Design review of a minibinder against a KfrB domain-containing protein

The binder covered a surface of a KfrB domain-containing protein from Betaproteobacteria that combined a largely hydrophobic helical face with neighboring loops rich in charged side chains. All structures and changes in binding described here were computed, and none was measured in the lab.

Target sequence: MNENTFNEVASHTRLSAKQLEAAKLVLVDGKRPGEAAEIVGTIVQQVSRTTKKLLEVESELQAAGKLQSTQHHALEKAWDASYTLAVQQAREKCGEGCLVSVAEPNRQYVGEVVTKSDMHIVQSVGRDQLVIHETAKLERVPSLGAVIDVRYGQDMRRPAHVQEREKVNRRGSISR

Starting binder, 63 residues: QSELFRSFSRRERRLIARAFATLYRAIARRQGLPPPPLSPEELVREVPPFFEAFLDFMFDPRR

Structure prediction before any mutation:
């Protein structure tokens, strides 16, 4: 946590100056809780409770969009987690030899959605060929297992056209 | 990135708002917080600086 973020989070608490000084040594300066407790003249359990409280308040303020200093970082972390999860799950289903590519301008991709995460889908477009799509750049978000036709224009910032195709009935699976 | 966003149609703007709300809720889940009881359009209005950061992130040409 940087000092600006620490001060912003601290302003939303009723923690004492002594508690904040100890927590700053840990959260900003990177000292161990025991070291911070000795410097300030308190017990390590109090320092640990105080740092946990500040991290909880930081999390709440981030989720509410009230921390200016950390918004880009929070977005980046959640986005990266979405990407990693989608790719990891796709490789578990399709094998380590499957190639995962990003979508390119002026391309068409046809195939089944094999994984979904918060901000991504992975589509099977051929033998051992996977394409990852950003859901924010699709005109609609397809269902897991749907067979889709995705068409990107030249400008990748514009939503890609998405058309679902009729599913093929699966044999040997649970069907109703 | 404001100029790009103003060039989007009403339908495209609604899609972007839904994507923002999805990512916002994902951030809340990562932090152990409940999702806000707001529509995507309400959320964009409640946290304008965060939505602007989202637009900057989403439409960064380096991505």
């Amino acid at each position: 946590m940087n000092e600006n973020t620490f001060n912003e989070v601290a302003s939303h608490t009723r923690l004492s100056a002594k508690q904040l000084e100890a927590a700053k040594l840990v959260l900003v300066d990177g000292k161990r809780p025991g070291e911070a407790a000795e410097i300030v003249g308190t017990i390590v359990q109090q320092v640990s409770r105080t740092t946990k409280k500040l991290l909880e308040v930081e999390s709440e303020l981030q989720a509410a969009g009230k921390l200016q200093s950390t918004q880009h970082h929070a977005l980046e972390k959640a986005w990266d987690a979405s990407y990693t999860l989608a790719v990891q799950q796709a490789r578990e289903k399709c094998g380590e030899g499957c190639l995962v590519s990003v979508a390119e301008p002026n391309r068409q991709y046809v195939g089944e959605v094999v994984t979904k995460s918060d901000m991504h889908i992975v589509q099977s477009v051929g033998r051992d060929q996977l394409v990852i799509h950003e859901t924010a750049k699709l005109e609609r978000v397809p269902s897991l297992g749907a067979v889709i036709d995705v068409r990107y224009g030249q400008d990748m910032r514009r939503p890609a056209h998405v058309q679902e195709r009729e599913k093929v009935n699966r044999r040997g699976s649970i069907s109703r | 990135q404001s100029e790009l966003f103003r060039s989007f149609s009403r339908r495209e703007r609604r899609l972007i708002a839904r994507a923002f709300a999805t990512l916002y809720r994902a951030i809340a889940r990562r932090q152990g917080l409940p999702p806000p009881p707001l529509s995507p359009e309400e959320l964009v209005r409640e946290v304008p600086p965060f939505f602007e950061a989202f637009l900057d992130f989403m439409f960064d040409p380096r991505r």

The binder's second and fourth helices made most of the contact, meeting the target's Leu75, Ala78 and Trp79 and its loops around Met119, Ala136 and Arg157. Each mutant carried one edit to the binder and was compared with the baseline, the best design up to that point.

The first mutant changed leucine 33 to valine, in a binder loop with no steady target contact. Taken on its own, the edit appeared binding-neutral in the prediction. Valine found no lasting partner either, which probably explains the indifference.

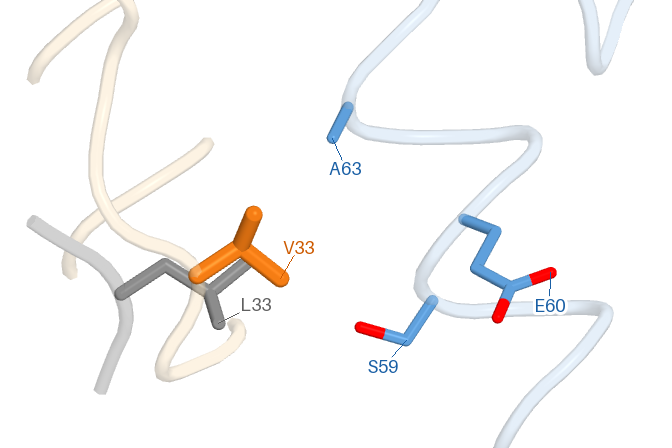
Leucine 33 to valine near the target's Ser59, Glu60 and Ala63, with the old side chain gray, the new one orange and target residues blue. In every panel, a dashed line is a polar contact in that particular model; a bond that most other predictions lack is treated as absent in the text.

Threonine 22 to asparagine altered a second-helix residue that rested on the target's Asp118 and Met119. This form was predicted to perform worse than the baseline. Asparagine held neither contact, although the binder's Arg11 gained a salt bridge to the target's Glu139. Threonine's methyl group may suit the methionine better than a polar amide does.

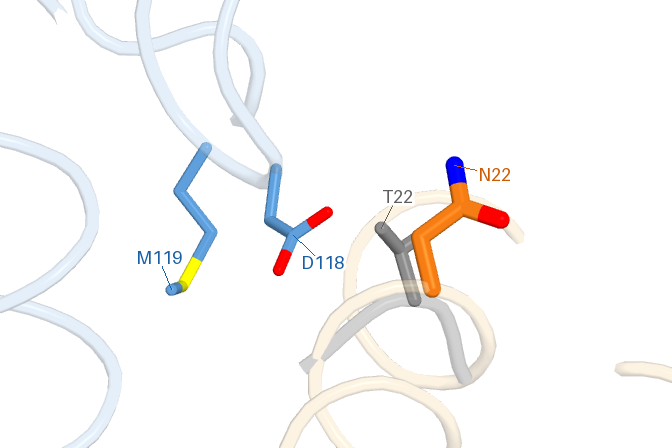
Threonine 22 to asparagine, with the target's Asp118 and Met119.

Alanine 19 to serine added a hydroxyl where the second helix met the target's Ala136. The target was expected to find this mutant an essentially unchanged partner. Serine kept the contact, presumably because it is nearly as small as alanine.

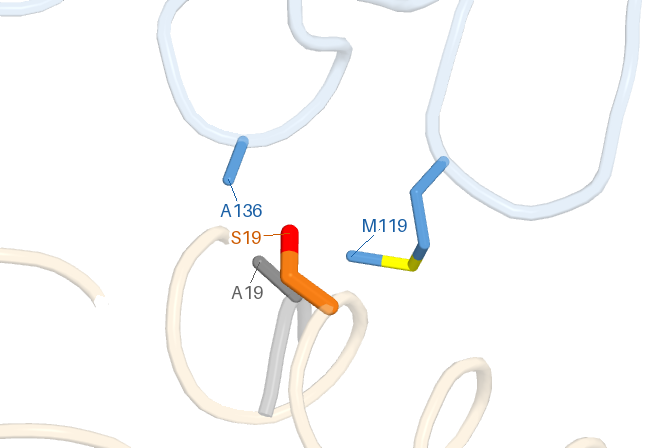
Alanine 19 to serine, with the target's Met119 and Ala136.

Phenylalanine 54 to methionine replaced a fourth-helix ring lying against the target's Leu75. The edit appeared to disfavor predicted binding strongly. The mutant could not be placed reliably on the target, suggesting that a flexible hydrophobic chain was a poor substitute for the rigid ring.

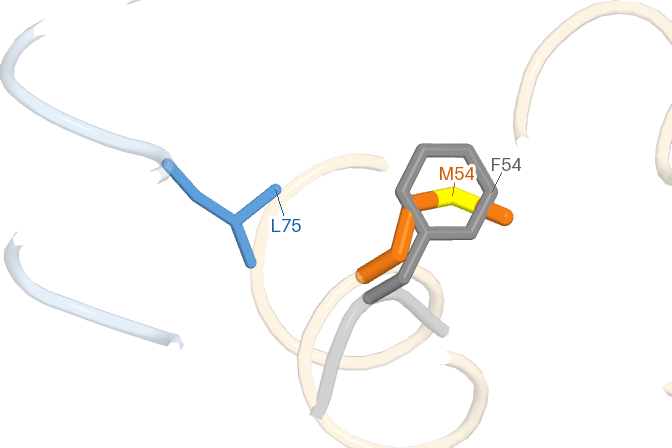
Phenylalanine 54 to methionine, with the target's Leu75.

Phenylalanine 59 to valine shrank a fourth-helix side chain that leaned on the target's Arg157. The valine form performed far worse than the baseline in the model. It still touched Arg157, but the binder's Leu15 lost the target's Pro159, and a new hydrogen bond from binder Asp56 to target Gln68 did not compensate. An aromatic face can stack against arginine, which valine cannot imitate.

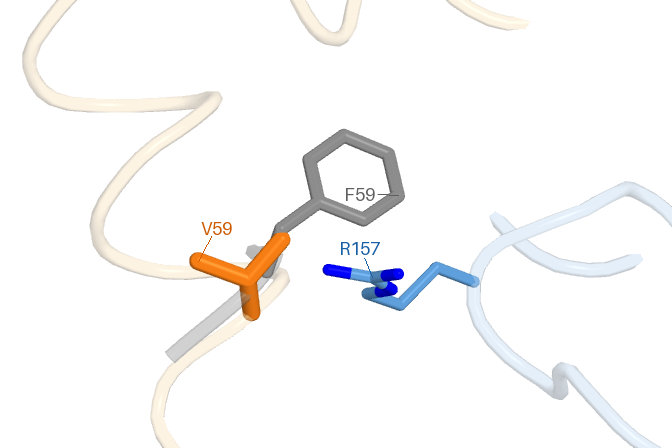
Phenylalanine 59 to valine, with the target's Arg157.

Alanine 19 to phenylalanine put a large ring at the contact with the target's Ala136. The prediction was for a much looser partner, and no convincing bound arrangement emerged. Since serine had been tolerated, the likely problem was lack of room.

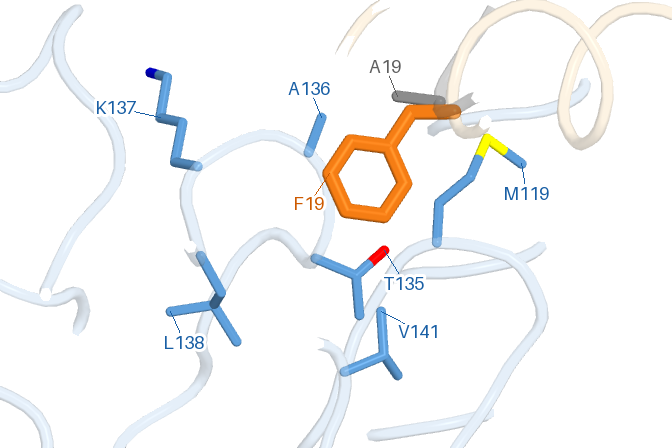
Alanine 19 to phenylalanine, with the target's Met119, Ala136, Lys137 and Leu138.

Leucine 23 to tryptophan enlarged a second-helix residue nestled among the target's Leu75, Ala78 and Met119. By itself, the edit appeared to disfavor modelled binding. Tryptophan kept Leu75 and Met119 but lost Ala78, while the binder's Thr22 left Met119 and its Arg63 left the target's Trp79. The bulky indole may have pushed the surfaces apart.

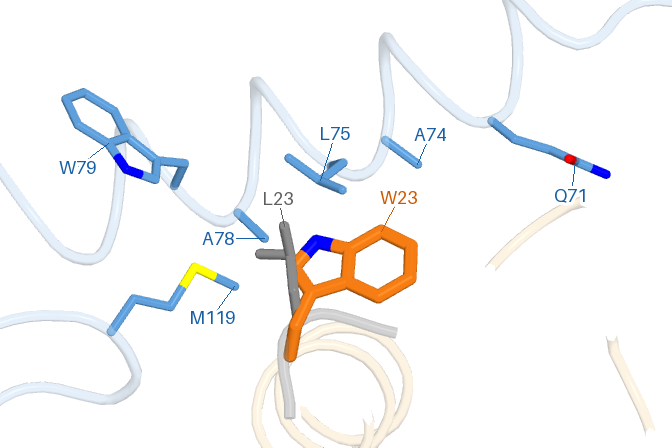
Leucine 23 to tryptophan, with the target's Leu75, Ala78 and Met119.

Methionine 58 to proline changed a fourth-helix residue that touched the target's Trp79, Ala136 and Lys137. The proline form was computed to perform far worse than the baseline, with no dependable placement on the target. Proline lacks both a long side chain and a backbone amide hydrogen, so it probably distorted the helix as well as giving up reach.

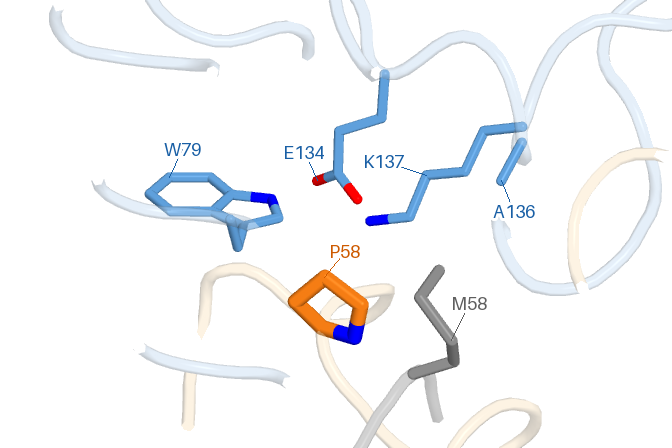
Methionine 58 to proline, with the target's Trp79, Ala136 and Lys137.

Leucine 15 to isoleucine moved the branch point of a second-helix side chain lying on the target's Glu139 and Pro159. The target was predicted to find this mutant a tighter partner, and it became the baseline. Isoleucine touched the same residues, so the contacts did not explain the gain; a closer fit is one possibility.

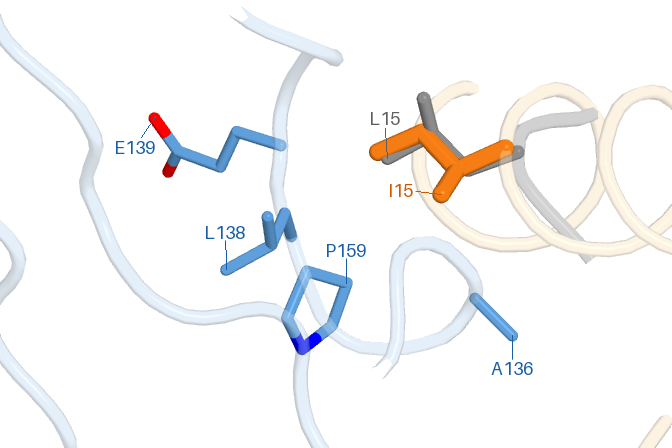
Leucine 15 to isoleucine, with the target's Glu139 and Pro159.

Methionine 58 to arginine introduced a charge where the new baseline touched the target's Trp79 and Ala136. In the prediction, the edit appeared to disfavor binding. Arginine left Trp79, lay along Ala136, Lys137 and Arg157, and hydrogen-bonded to the backbone of Ala136 and Arg157. The binder's Thr22 and Leu23 lost contacts, which, with the departure from Trp79, may have outweighed the gains.

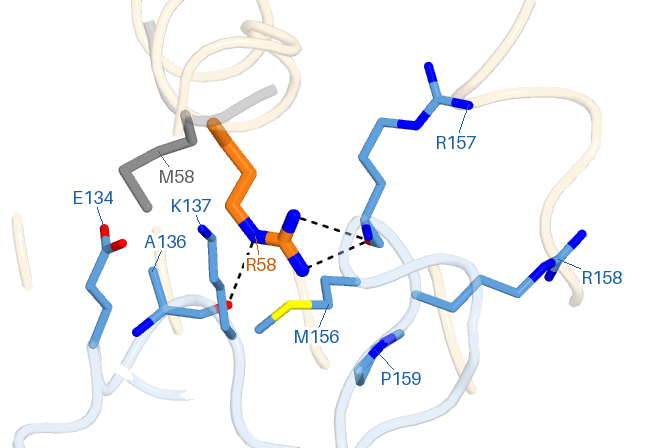
Methionine 58 to arginine, with the target's Ala136, Lys137 and Arg157.

Phenylalanine 50 to methionine removed a fourth-helix ring that sat on the target's Gln71 and Leu75. This form was modelled to perform on a par with the baseline and was not kept. Methionine reached both residues, suggesting that hydrophobic bulk sufficed here.

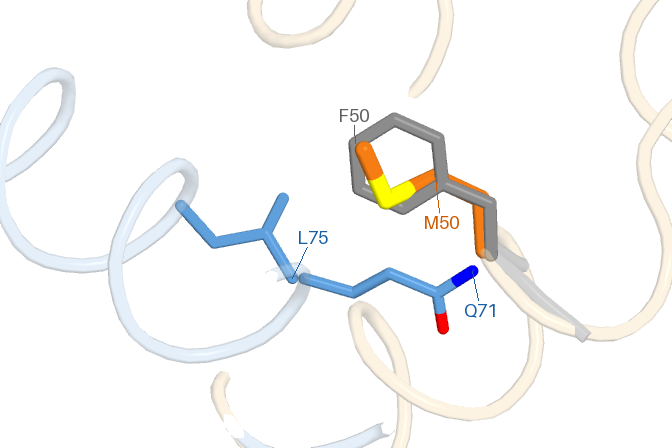
Phenylalanine 50 to methionine, with the target's Gln71 and Leu75.

Arginine 18 to glutamate reversed the charge of a second-helix residue that only grazed the target's Glu139. The target was expected to find the mutant a far looser partner, and its position in the complex was uncertain. Repulsion from Glu139 is a plausible cause, since charges act beyond direct contact.

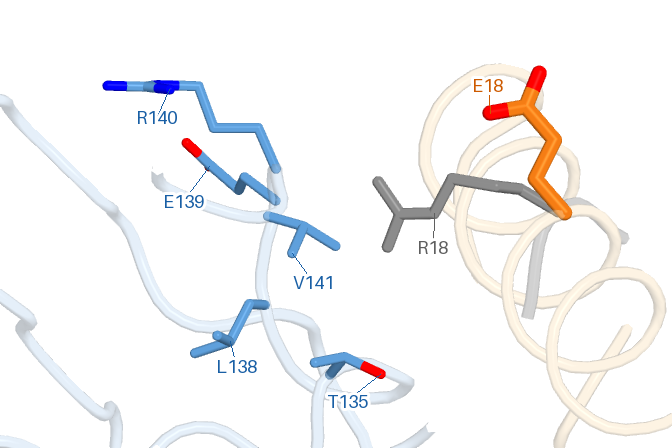
Arginine 18 to glutamate, with the mutant overlaid on the earlier design's pose beside the target's Leu138, Glu139 and Arg140.

Alanine 53 to tyrosine extended a fourth-helix residue that just brushed the target's Gln71, His72 and Leu75. Taken on its own, the edit appeared to favor predicted binding, and it joined Ile15 in the baseline. Tyrosine settled against His72 and Leu75 and hydrogen-bonded to the target's Glu76, apparently filling vacant space while finding a polar partner. The binder's Arg30 also moved away from the like-charged target Lys77.

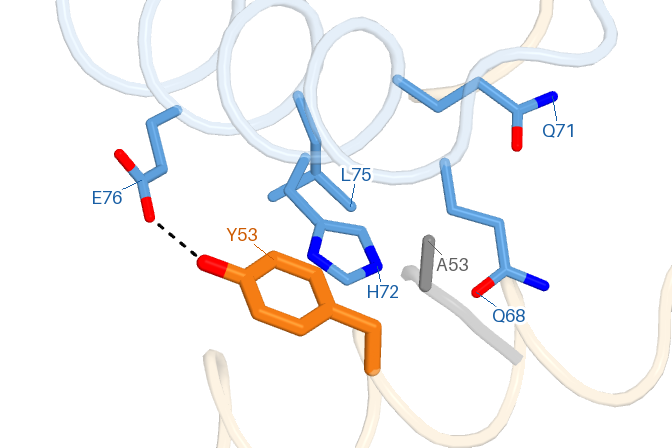
Alanine 53 to tyrosine, with the target's His72, Leu75 and Glu76.

Methionine 58 to arginine was tried again on this baseline, where methionine touched the target's Trp79 and made a backbone hydrogen bond to Lys137. Predicted performance was level with the baseline, so methionine stayed. Arginine now preserved both interactions and formed a salt bridge to the target's Glu134, while the binder's Arg63 lost its own. Keeping Trp79 may explain the difference from the earlier attempt, with the salt bridge merely changing hands.

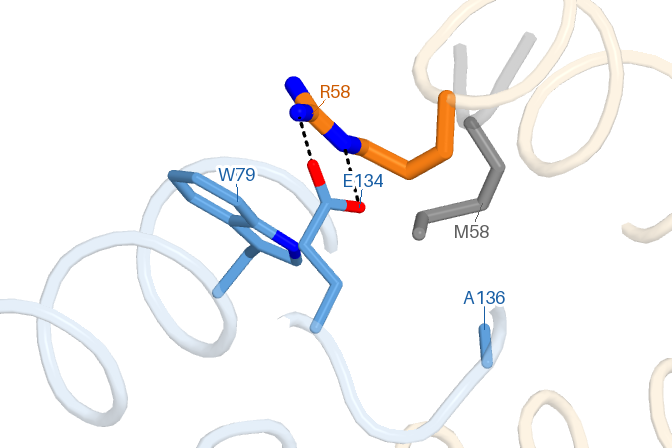
Methionine 58 to arginine, with the target's Trp79, Glu134 and Ala136.

Leucine 23 to alanine trimmed the side chain among the target's Leu75, Ala78 and Met119. The model suggested an essentially unchanged partner, and leucine was retained. Alanine reached only Met119, and the binder's Thr22 lost its contacts, so the tolerance was not obvious from the interface. The site seemed to accept a gap more readily than extra bulk, although tryptophan had been tested on an earlier baseline.

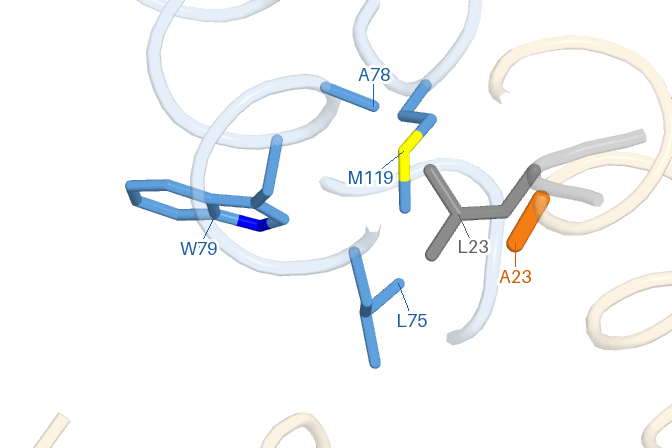
Leucine 23 to alanine, with the target's Leu75, Ala78 and Met119.

Phenylalanine 50 to methionine was repeated with Tyr53 present, the ring still resting on the target's Gln71 and Leu75. The edit again appeared neutral for computed binding and was not adopted. Methionine kept both contacts, further evidence that an aromatic group was optional here.

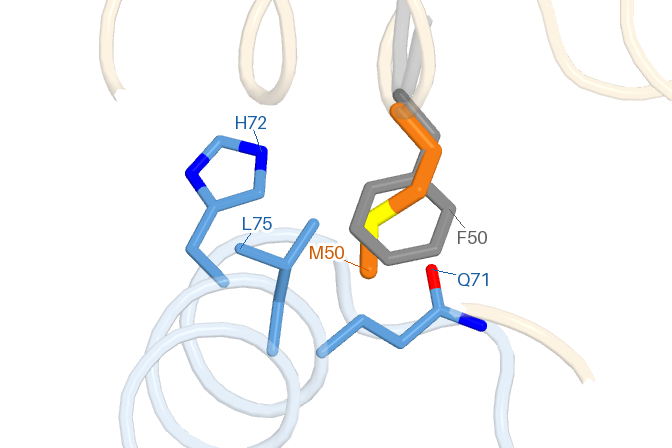
Phenylalanine 50 to methionine, with the target's Gln71, His72 and Leu75.

Phenylalanine 59 to glutamine replaced a ring that now touched the target's Lys137 as well as Arg157. The glutamine form was predicted to perform worse than the baseline. It kept only Arg157, and the binder's Thr22 and Leu23 lost the target's Asp118 and Ala78, respectively. As with valine, the missing aromatic face was the likely cost.

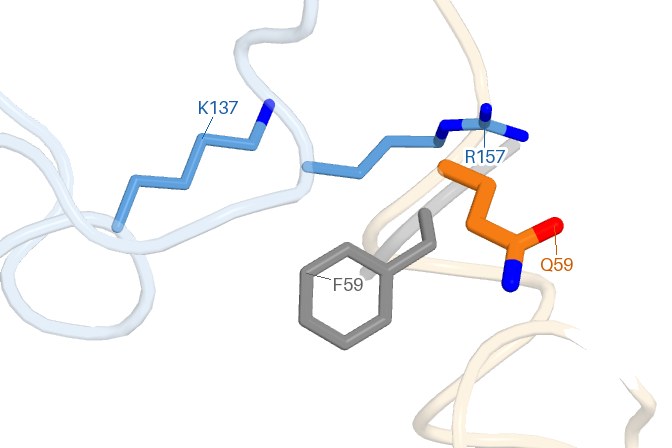
Phenylalanine 59 to glutamine, with the target's Lys137 and Arg157.

The best design overall carried leucine 15 to isoleucine and alanine 53 to tyrosine. It was predicted to bind better than the starting binder, with a confidently modelled interface.

Final binder: QSELFRSFSRRERRIIARAFATLYRAIARRQGLPPPPLSPEELVREVPPFFEYFLDFMFDPRR

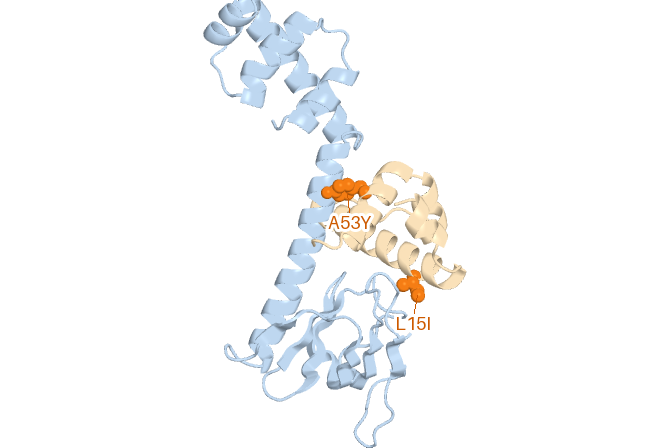
The whole final complex, with the target pale blue, the binder pale orange and the side chains that differ from the start as orange spheres.

On the target's helical face, the predictions favored hydrophobic cover for Leu75, with phenylalanine at binder position 54 and a tyrosine at 53 that also reached the target's Glu76. Binder position 50 accepted phenylalanine or methionine, and 23 accepted leucine or alanine. Position 58 did best with a long side chain that stayed on the target's Trp79.

Along the target's loops, they favored phenylalanine at binder position 59 against Arg157, isoleucine at 15 against Pro159, a small residue at 19 against Ala136, and threonine at 22 against Asp118 and Met119. The final model also paired the binder's Arg11, Glu12, Arg29 and Arg63 with the target's Glu139, Arg158, Asp118 and Glu134, respectively, though those binder residues were never edited. The predictions argued against large rings at binder positions 19 and 23, losing the rings at 54 and 59, asparagine at 22, proline at 58, and a negative charge at 18 near the target's Glu139.